# Mutating a nanobody against a Serratia LprI-like domain

This site posed a problem of mixed chemistry. Its helices presented leucine, valine, phenylalanine and several alanines close to aspartate, glutamate and lysine. A binder had to cover the nonpolar surface without leaving the neighboring charges cut off from water or hydrogen-bond partners.

The target was a lysozyme inhibitor LprI-like N-terminal domain-containing protein from Serratia, and the binder was a nanobody (VHH). Nothing was measured experimentally: all structures and binding effects were computational predictions.

Target sequence: MKIKMLAAALVFAATPAFVSAAPAATQDTEQNVLMKYQYSKTYMQCMDKDGGNTPGAAACIEAEFKLWDARLNKAYKESLKFKAAPKAWREAQRNWLKFKDSQCLALVAAPHGSGDALDSASCQLNMTIDRTLQLESNDWPVS

Starting nanobody: QVQLQESGGGLVQAGGSLRLSCAASGNTFRLSLMGWYRQAPGKEREFVAAITIGGNAAYADSVKGRFTISRDNAKNTVYLQMNSLKPEDTAVYYCASFPFLYWGQGTQVTVSS

Predicted complex (target, then binder):
Amino acid sequence: MKIKMLAAALVFAATPAFVSAAPAATQDTEQNVLMKYQYSKTYMQCMDKDGGNTPGAAACIEAEFKLWDARLNKAYKESLKFKAAPKAWREAQRNWLKFKDSQCLALVAAPHGSGDALDSASCQLNMTIDRTLQLESNDWPVS
Amino acid sequence: QVQLQESGGGLVQAGGSLRLSCAASGNTFRLSLMGWYRQAPGKEREFVAAITIGGNAAYADSVKGRFTISRDNAKNTVYLQMNSLKPEDTAVYYCASFPFLYWGQGTQVTVSS
């Protein structure tokens, strides 16, 4: 199974509706996993409306990725300014980009895996969300 | 924005070889994973091969051992060497890029028996 990230849209089709676009960490374990990525309300509506076919889903993922890519770049720049070792942070980000690439390649290469560009694209989106939140959260030792 | 330009398609006899190229231009700073997909008439687009910046490659089972993907990172160009071509390899071949999913316009490969 892909990193189960495109299934996030499918899971929402099968799960109770959220009260709002905000993370609703008040519900079951499936909701907690989906809240980690914090998809925008516009993304959720896009996937509900147009996500049933490849061109529609790809457009939804691209729009959401652009939002999170911009947010990631901002968080990364703040990390360079805030941290005492900007060279180490640049190296960490470069290594993270390589890791993201390898992980999303593995999703299309898996036996009976997708081979689907949507799964690779969804992987890119979800890992970008995760890295953005990681950089923003100050959960690192310097919190 | 990234533009992808495929080239190298054509007509070839079964058992022959072709080499496809895909050159990426524009805002290529974010390019990482690149790959090839193909679409035969009346079928869905299917995965062929992909390669990371680091050179790690993956292939569809149907092309393993016959096709080789490579890339030149300085040129932002990915290549697909296709050997031992079969009539079932006949398709439009599309280049794809990530993290933004962009497609080229496609190049026709026709393998005659």

Numbering runs sequentially along each chain, without an antibody scheme. Every mutation was in the nanobody, and each mutant was built from and compared with the baseline, meaning the best design up to that point.

## Ser32His, Leu33Pro and Phe98Leu

In CDR1, Ser32 hydrogen-bonded to the target's Asp101, and Leu33 lay against its Leu105. Phe98 in CDR3 covered target residues Ala117, Ser120, Ala121 and Gln124.

Versus the baseline, this mutant was predicted to bind far worse. It had no reliable pose from which to read contacts. Histidine may have been too bulky, or proline may have strained the backbone, but the effects could not be separated.

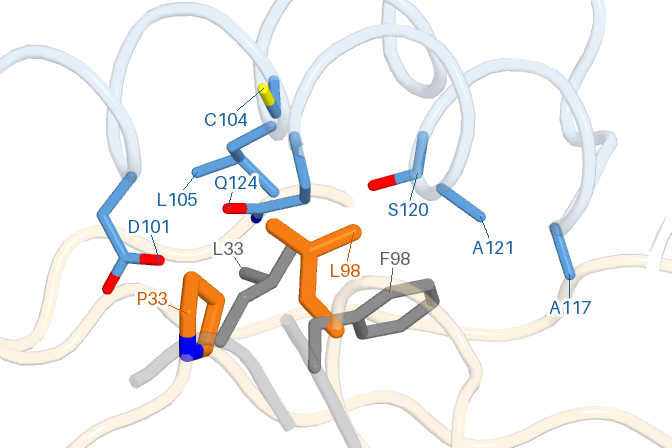
Phe98Leu and Leu33Pro overlaid on the baseline pose near target Asp101, Leu105 and Ser120, with old side chains gray, new ones orange and target residues blue. Here and below, any dashes link polar atoms that lie close in one sampled model; some don't hold up in repeat predictions, and the text doesn't count them.

## Ser32Asn, Phe98Tyr and Leu101Gln

Ser32 and Phe98 changed again, now with CDR3's Leu101, which touched the target's Ala117 and Ala121.

Of the two designs, the baseline was the better predicted binder by far. The mutant's placement was uncertain. Both CDR3 mutations added polar groups near alanine methyls, which cannot repay the cost of shedding water, and that may have contributed.

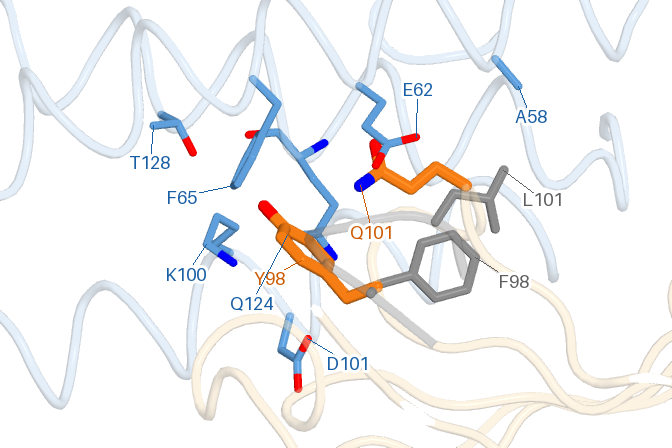
Phe98Tyr and Leu101Gln overlaid on the baseline pose near target Glu62, Phe65 and Gln124.

## Leu101Ala

This mutation cut the leucine touching target Ala117 and Ala121 back to a methyl group.

In this binder, it was predicted to impair binding severely, and no dependable complex emerged. With the rest of CDR3 as it stood, leucine probably filled space that alanine could not.

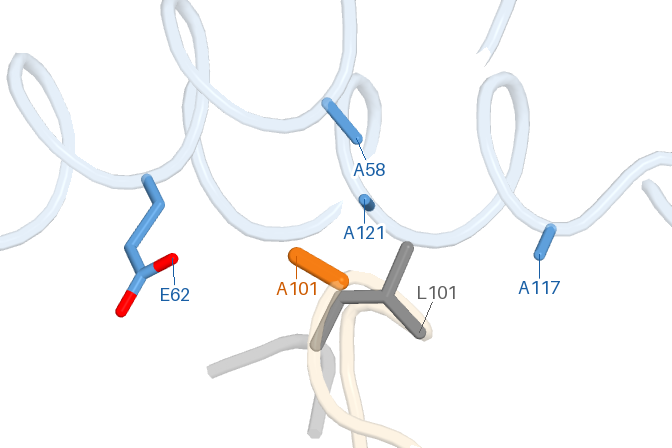
Leu101Ala overlaid on the baseline pose near target Ala117 and Ala121.

## Pro99Val

Pro99, in CDR3, rested against the target's Phe65 and Gln124.

The valine mutant was expected to bind more weakly than the baseline, and its pose was unresolved. Valine offered similar nonpolar bulk, so this version of the loop may have relied on proline's shape or backbone restraint.

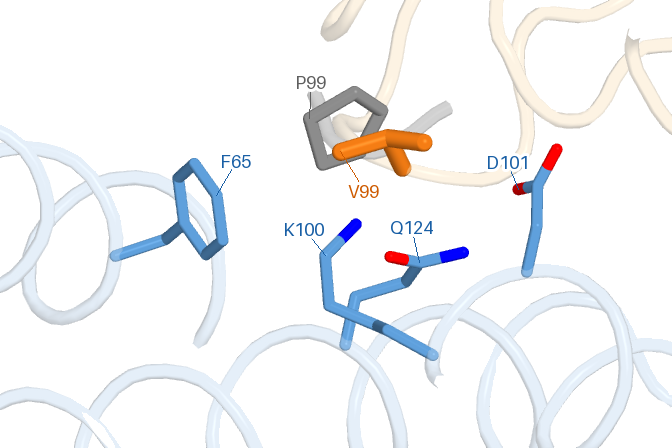
Pro99Val overlaid on the baseline pose near target Phe65 and Gln124.

## Leu33Ile, Phe98Leu and Leu101Gly

Leu33 touched target Leu105, while Phe98 and Leu101 shared the surface around target Ala117 and Ala121.

This mutant was a weaker predicted binder, and its pose shifted. Ile33 met target Cys104 and Leu105, Leu98 met target Val108, and Gly101 only grazed target Ala117. Phe29 gained contact with the target's Phe65 and Gln124, and Arg30 formed a salt bridge to its Glu62.

However, Ser32 lost its hydrogen bond to target Asp101, and framework residues Tyr37 and Phe47 lost contact with target Ala117 and Gly115, respectively. The new contacts apparently did not make up for the old ones.

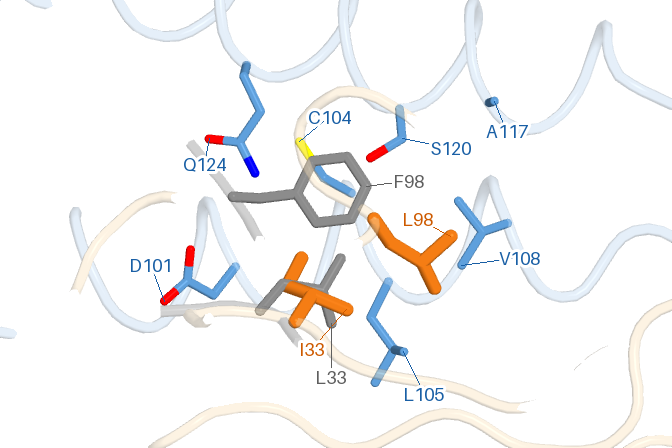
Leu33Ile and Phe98Leu near target Cys104, Leu105 and Val108.

## Ser32Met, Thr52Tyr and Tyr102Ile

Ser32 bonded to target Asp101, and CDR2's Thr52 touched both that aspartate and target Leu105. Tyr102 in CDR3 only brushed target Glu62.

The combination was predicted to bind far worse than the baseline and gave no trustworthy pose. Methionine could not replace the serine's hydrogen bond, and two larger side chains may have crowded the aspartate.

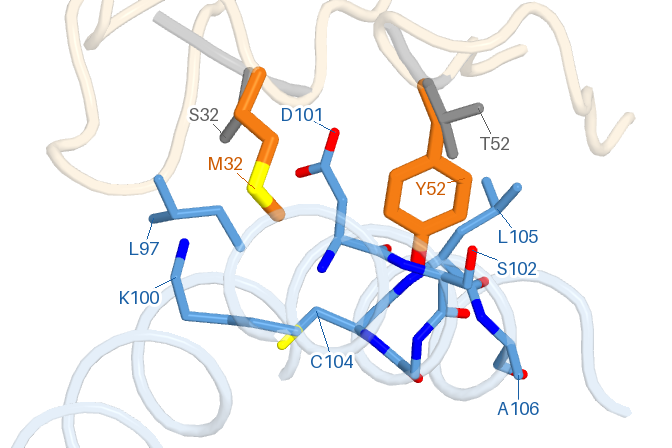
Thr52Tyr and Ser32Met overlaid on the baseline pose near target Asp101 and Leu105.

## Asn56Asp, Ala58Tyr and Pro99Met

In CDR2, Asn56 lightly touched target Ser102 and Leu105, and Ala58 sat against that leucine. Pro99 met target Phe65 and Gln124.

The prediction strongly favored the baseline, and the mutant could not be placed with confidence. Added charge, extra bulk beside the target's leucine and a looser CDR3 were all possible causes.

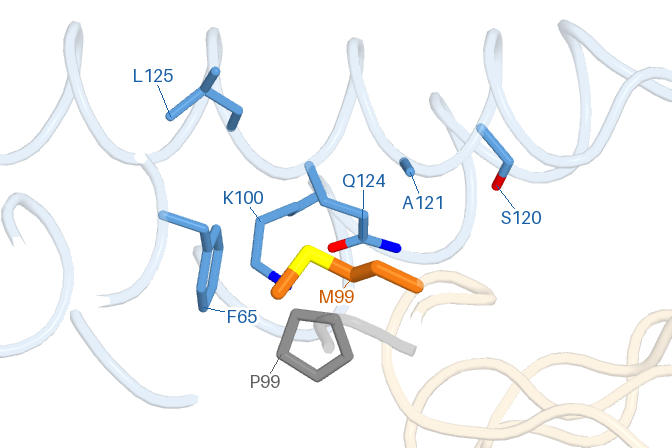
Pro99Met overlaid on the baseline pose near target Phe65 and Gln124.

## Ser32Tyr

Here the serine bonded to target Asp101 changed alone.

Tyrosine was predicted to weaken binding greatly, leaving no well-defined pose. It kept a hydroxyl, but at the far end of a large ring. The position probably needed a small donor close to the backbone, which also fitted the earlier mutants carrying histidine, asparagine or methionine there.

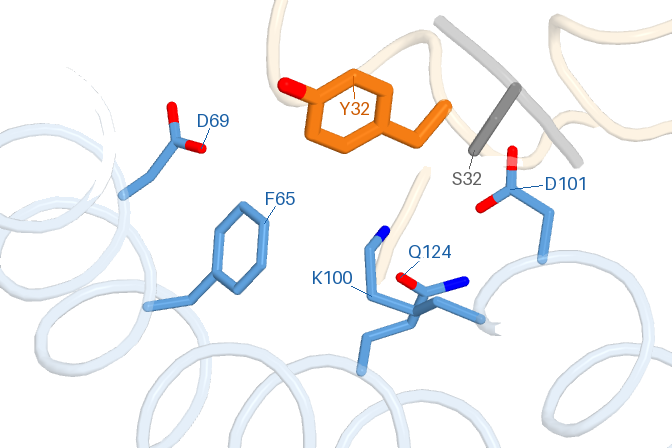
Ser32Tyr near target Lys100 and Asp101.

## Phe100Ile

Phe100, in CDR3, lay against the target's Glu62, Phe65 and Lys66.

The isoleucine mutant was predicted to bind much more tightly and became the baseline. Ile100 touched the same target residues, so a change of partners did not explain the gain. A compact, branched side chain may have fitted better between the target's ring and the carbon stems of its charged residues, or favored a more suitable loop shape.

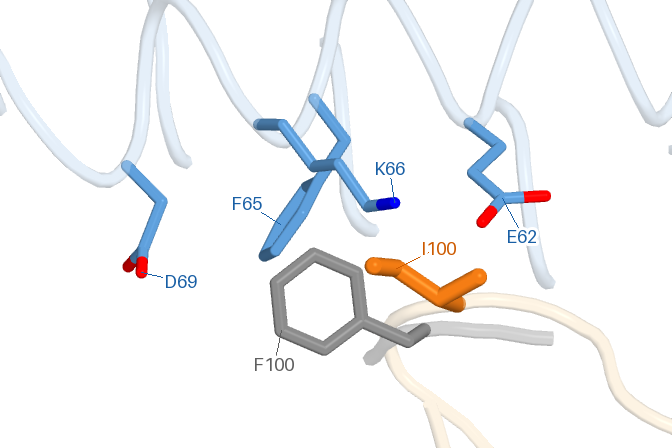
Phe100Ile near target Glu62, Phe65 and Lys66.

## Phe29Ser, Arg30Leu and Pro99Ser

In the new baseline, CDR1's Phe29 had no steady target contact. Arg30 made a salt bridge to target Asp69 and a hydrogen bond to target Asn73, and Pro99 still met target Phe65 and Gln124.

This mutant was a far weaker predicted binder. Ser29 hydrogen-bonded to the target's Asp69, Leu30 lay against its Phe65, and Ser99 kept only its Gln124. Leu101 gained target Ala58 and Leu118, but Phe98 lost target Ser120 and Ala121, and Ile100 lost target Lys66. The changes along CDR3 suggested a disturbed loop, although losing the salt bridge might also have mattered.

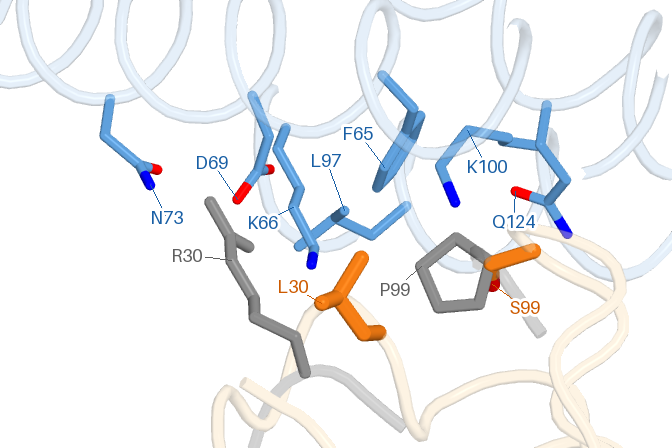
Pro99Ser and Arg30Leu near target Phe65, Asp69 and Gln124.

## Ser32Gly, Phe98Arg and Tyr102Phe

Ser32 bonded to target Asp101, and Phe98 covered the patch around target Ala117 and Ala121. In this baseline, Tyr102 both touched and hydrogen-bonded to target Glu62.

The mutant was predicted to bind far worse, with no reliable pose. It removed two hydrogen-bonding hydroxyls and brought a charge to an uncharged patch, any of which could have been costly.

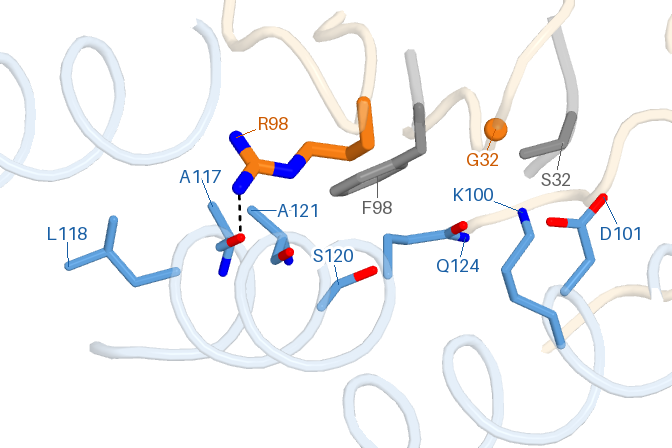
Phe98Arg and Ser32Gly near target Asp101, Ala117 and Ser120.

## Pro99Ser

The proline against target Phe65 and Gln124 now became serine with no accompanying mutation.

The baseline was by far the better predicted binder, and the mutant's pose was uncertain. As with valine, the loop containing Phe98 and Leu101 seemed to depend on proline. This mutation could therefore have accounted for the loss seen when it accompanied Phe29Ser and Arg30Leu.

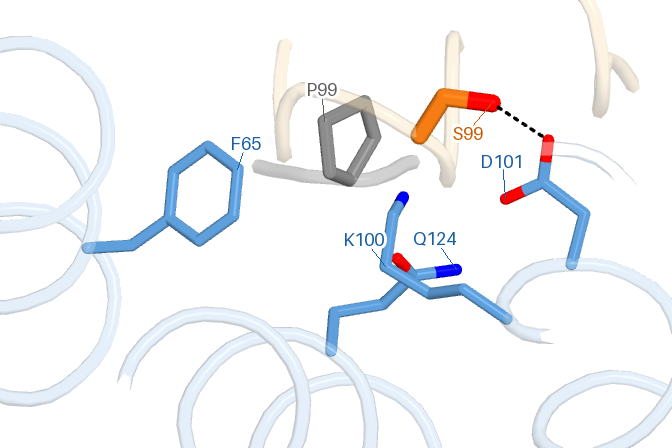
Pro99Ser near target Phe65 and Gln124.

## Phe29Ser, Arg30Leu and Leu33Val

All three mutations were in CDR1. Phe29 had no steady partner, Arg30 engaged target Asp69 and Asn73, and Leu33 touched target Leu105.

Together they improved predicted binding and were carried forward. Ser29 made no steady contact, Leu30 lay against target Phe65, and Val33 touched target Asp101. Elsewhere, Phe47 gained target Leu105 as Thr52 lost it, Asn56 hydrogen-bonded to target Ser102, and the nanobody's Asp61 reached target Pro111.

The Arg30 salt bridge was thus dispensable here. Exposed ion pairs often contribute little, and covering an aromatic ring with leucine may have been worth more, though no mutation was isolated.

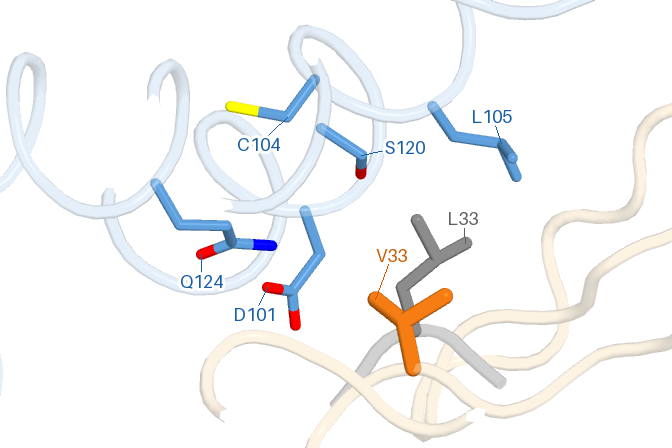
Leu33Val near target Asp101, Cys104 and Leu105.

## Phe98Leu, Pro99Ser and Leu101Ala

In the updated baseline's CDR3, Phe98 touched target Ala117, Ser120 and Ala121. Pro99 met target Phe65 and Gln124, and Leu101 met target Ala117.

The mutant was predicted to bind more tightly and became the baseline. Leu98 touched target Val108 and Ser120 and made a backbone hydrogen bond to that serine. Ser99 only skimmed target Ala121 and Gln124, while Ala101 sat against target Ala117 and Leu118.

In CDR1, Ser29 gained contact with the target's Phe65 and a hydrogen bond to its Asp69, and Leu30 reached its Lys66. Ile100 gave up that lysine, Phe47 lost target Leu105, and Asp61 lost target Pro111.

Pro99Ser and Leu101Ala had each been very harmful alone in earlier baselines. Shrinking Phe98 alongside them may have let the loop settle differently, reducing the need for proline's restraint and for bulk at position 101. The remodeled CDR1 could also have helped.

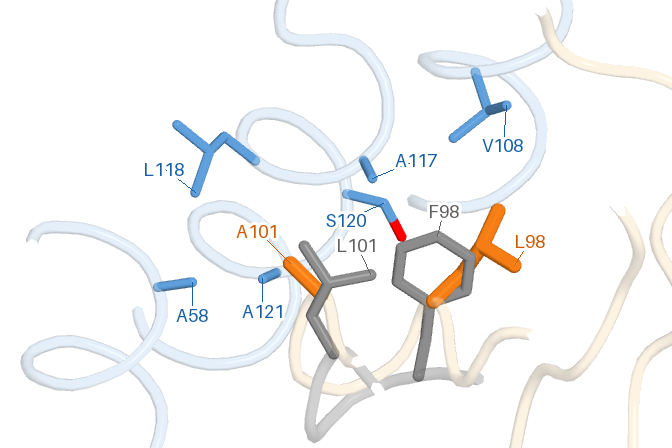
Phe98Leu and Leu101Ala near target Val108, Ala117, Leu118 and Ser120.

## Gly54Ala

Gly54, in CDR2, had no steady contact with the target.

The alanine mutant was an about equally effective binder in the prediction, so glycine stayed. The new methyl touched target Lys98, but a small contact with a flexible side chain at the rim probably offered little.

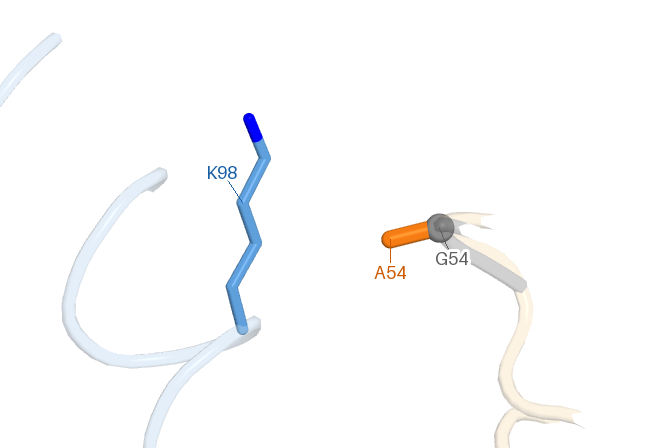
Gly54Ala near target Lys98.

## The resulting design

The best design combined Phe29Ser, Arg30Leu, Leu33Val, Phe98Leu, Pro99Ser, Phe100Ile and Leu101Ala. It was predicted to bind far better than the starting nanobody, with a confidently modeled interface.

Final sequence: QVQLQESGGGLVQAGGSLRLSCAASGNTSLLSVMGWYRQAPGKEREFVAAITIGGNAAYADSVKGRFTISRDNAKNTVYLQMNSLKPEDTAVYYCASLSIAYWGQGTQVTVSS

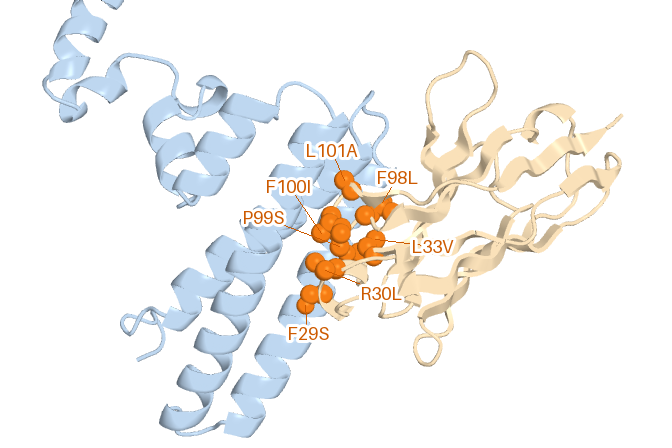
The whole final complex, with the target pale blue, the nanobody pale orange and side chains that differ from the start as orange spheres.

## What this target wanted

The predictions favored aliphatic side chains around the target's Phe65. Isoleucine at nanobody position 100 was the one gain traced to a single mutation, and Leu30 covered the same ring. Leu98 and Ala101 suited the patch formed by target Val108, Ala117, Leu118 and Ser120. The retained nanobody residues added support, with Tyr37 and Trp103 at target Ala117, Phe47 at target Val108, and Ala58 at target Leu105.

Small side chains were favored beside the target's aspartates. Ser32 bonded to target Asp101, with Val33 and Thr52 alongside, and every mutant that replaced this serine was predicted to bind far worse. Ser29 bonded to target Asp69, while Asn56 supplied a hydrogen bond to target Ser102.

The predictions argued against bulk at nanobody position 32 and, less firmly because those mutations came in groups, against large residues at 52 and 58 or polar ones at 98. They also disfavored replacing Pro99 or trimming Leu101 alone. Serine and alanine were favored there only together, with Leu98 and the revised CDR1.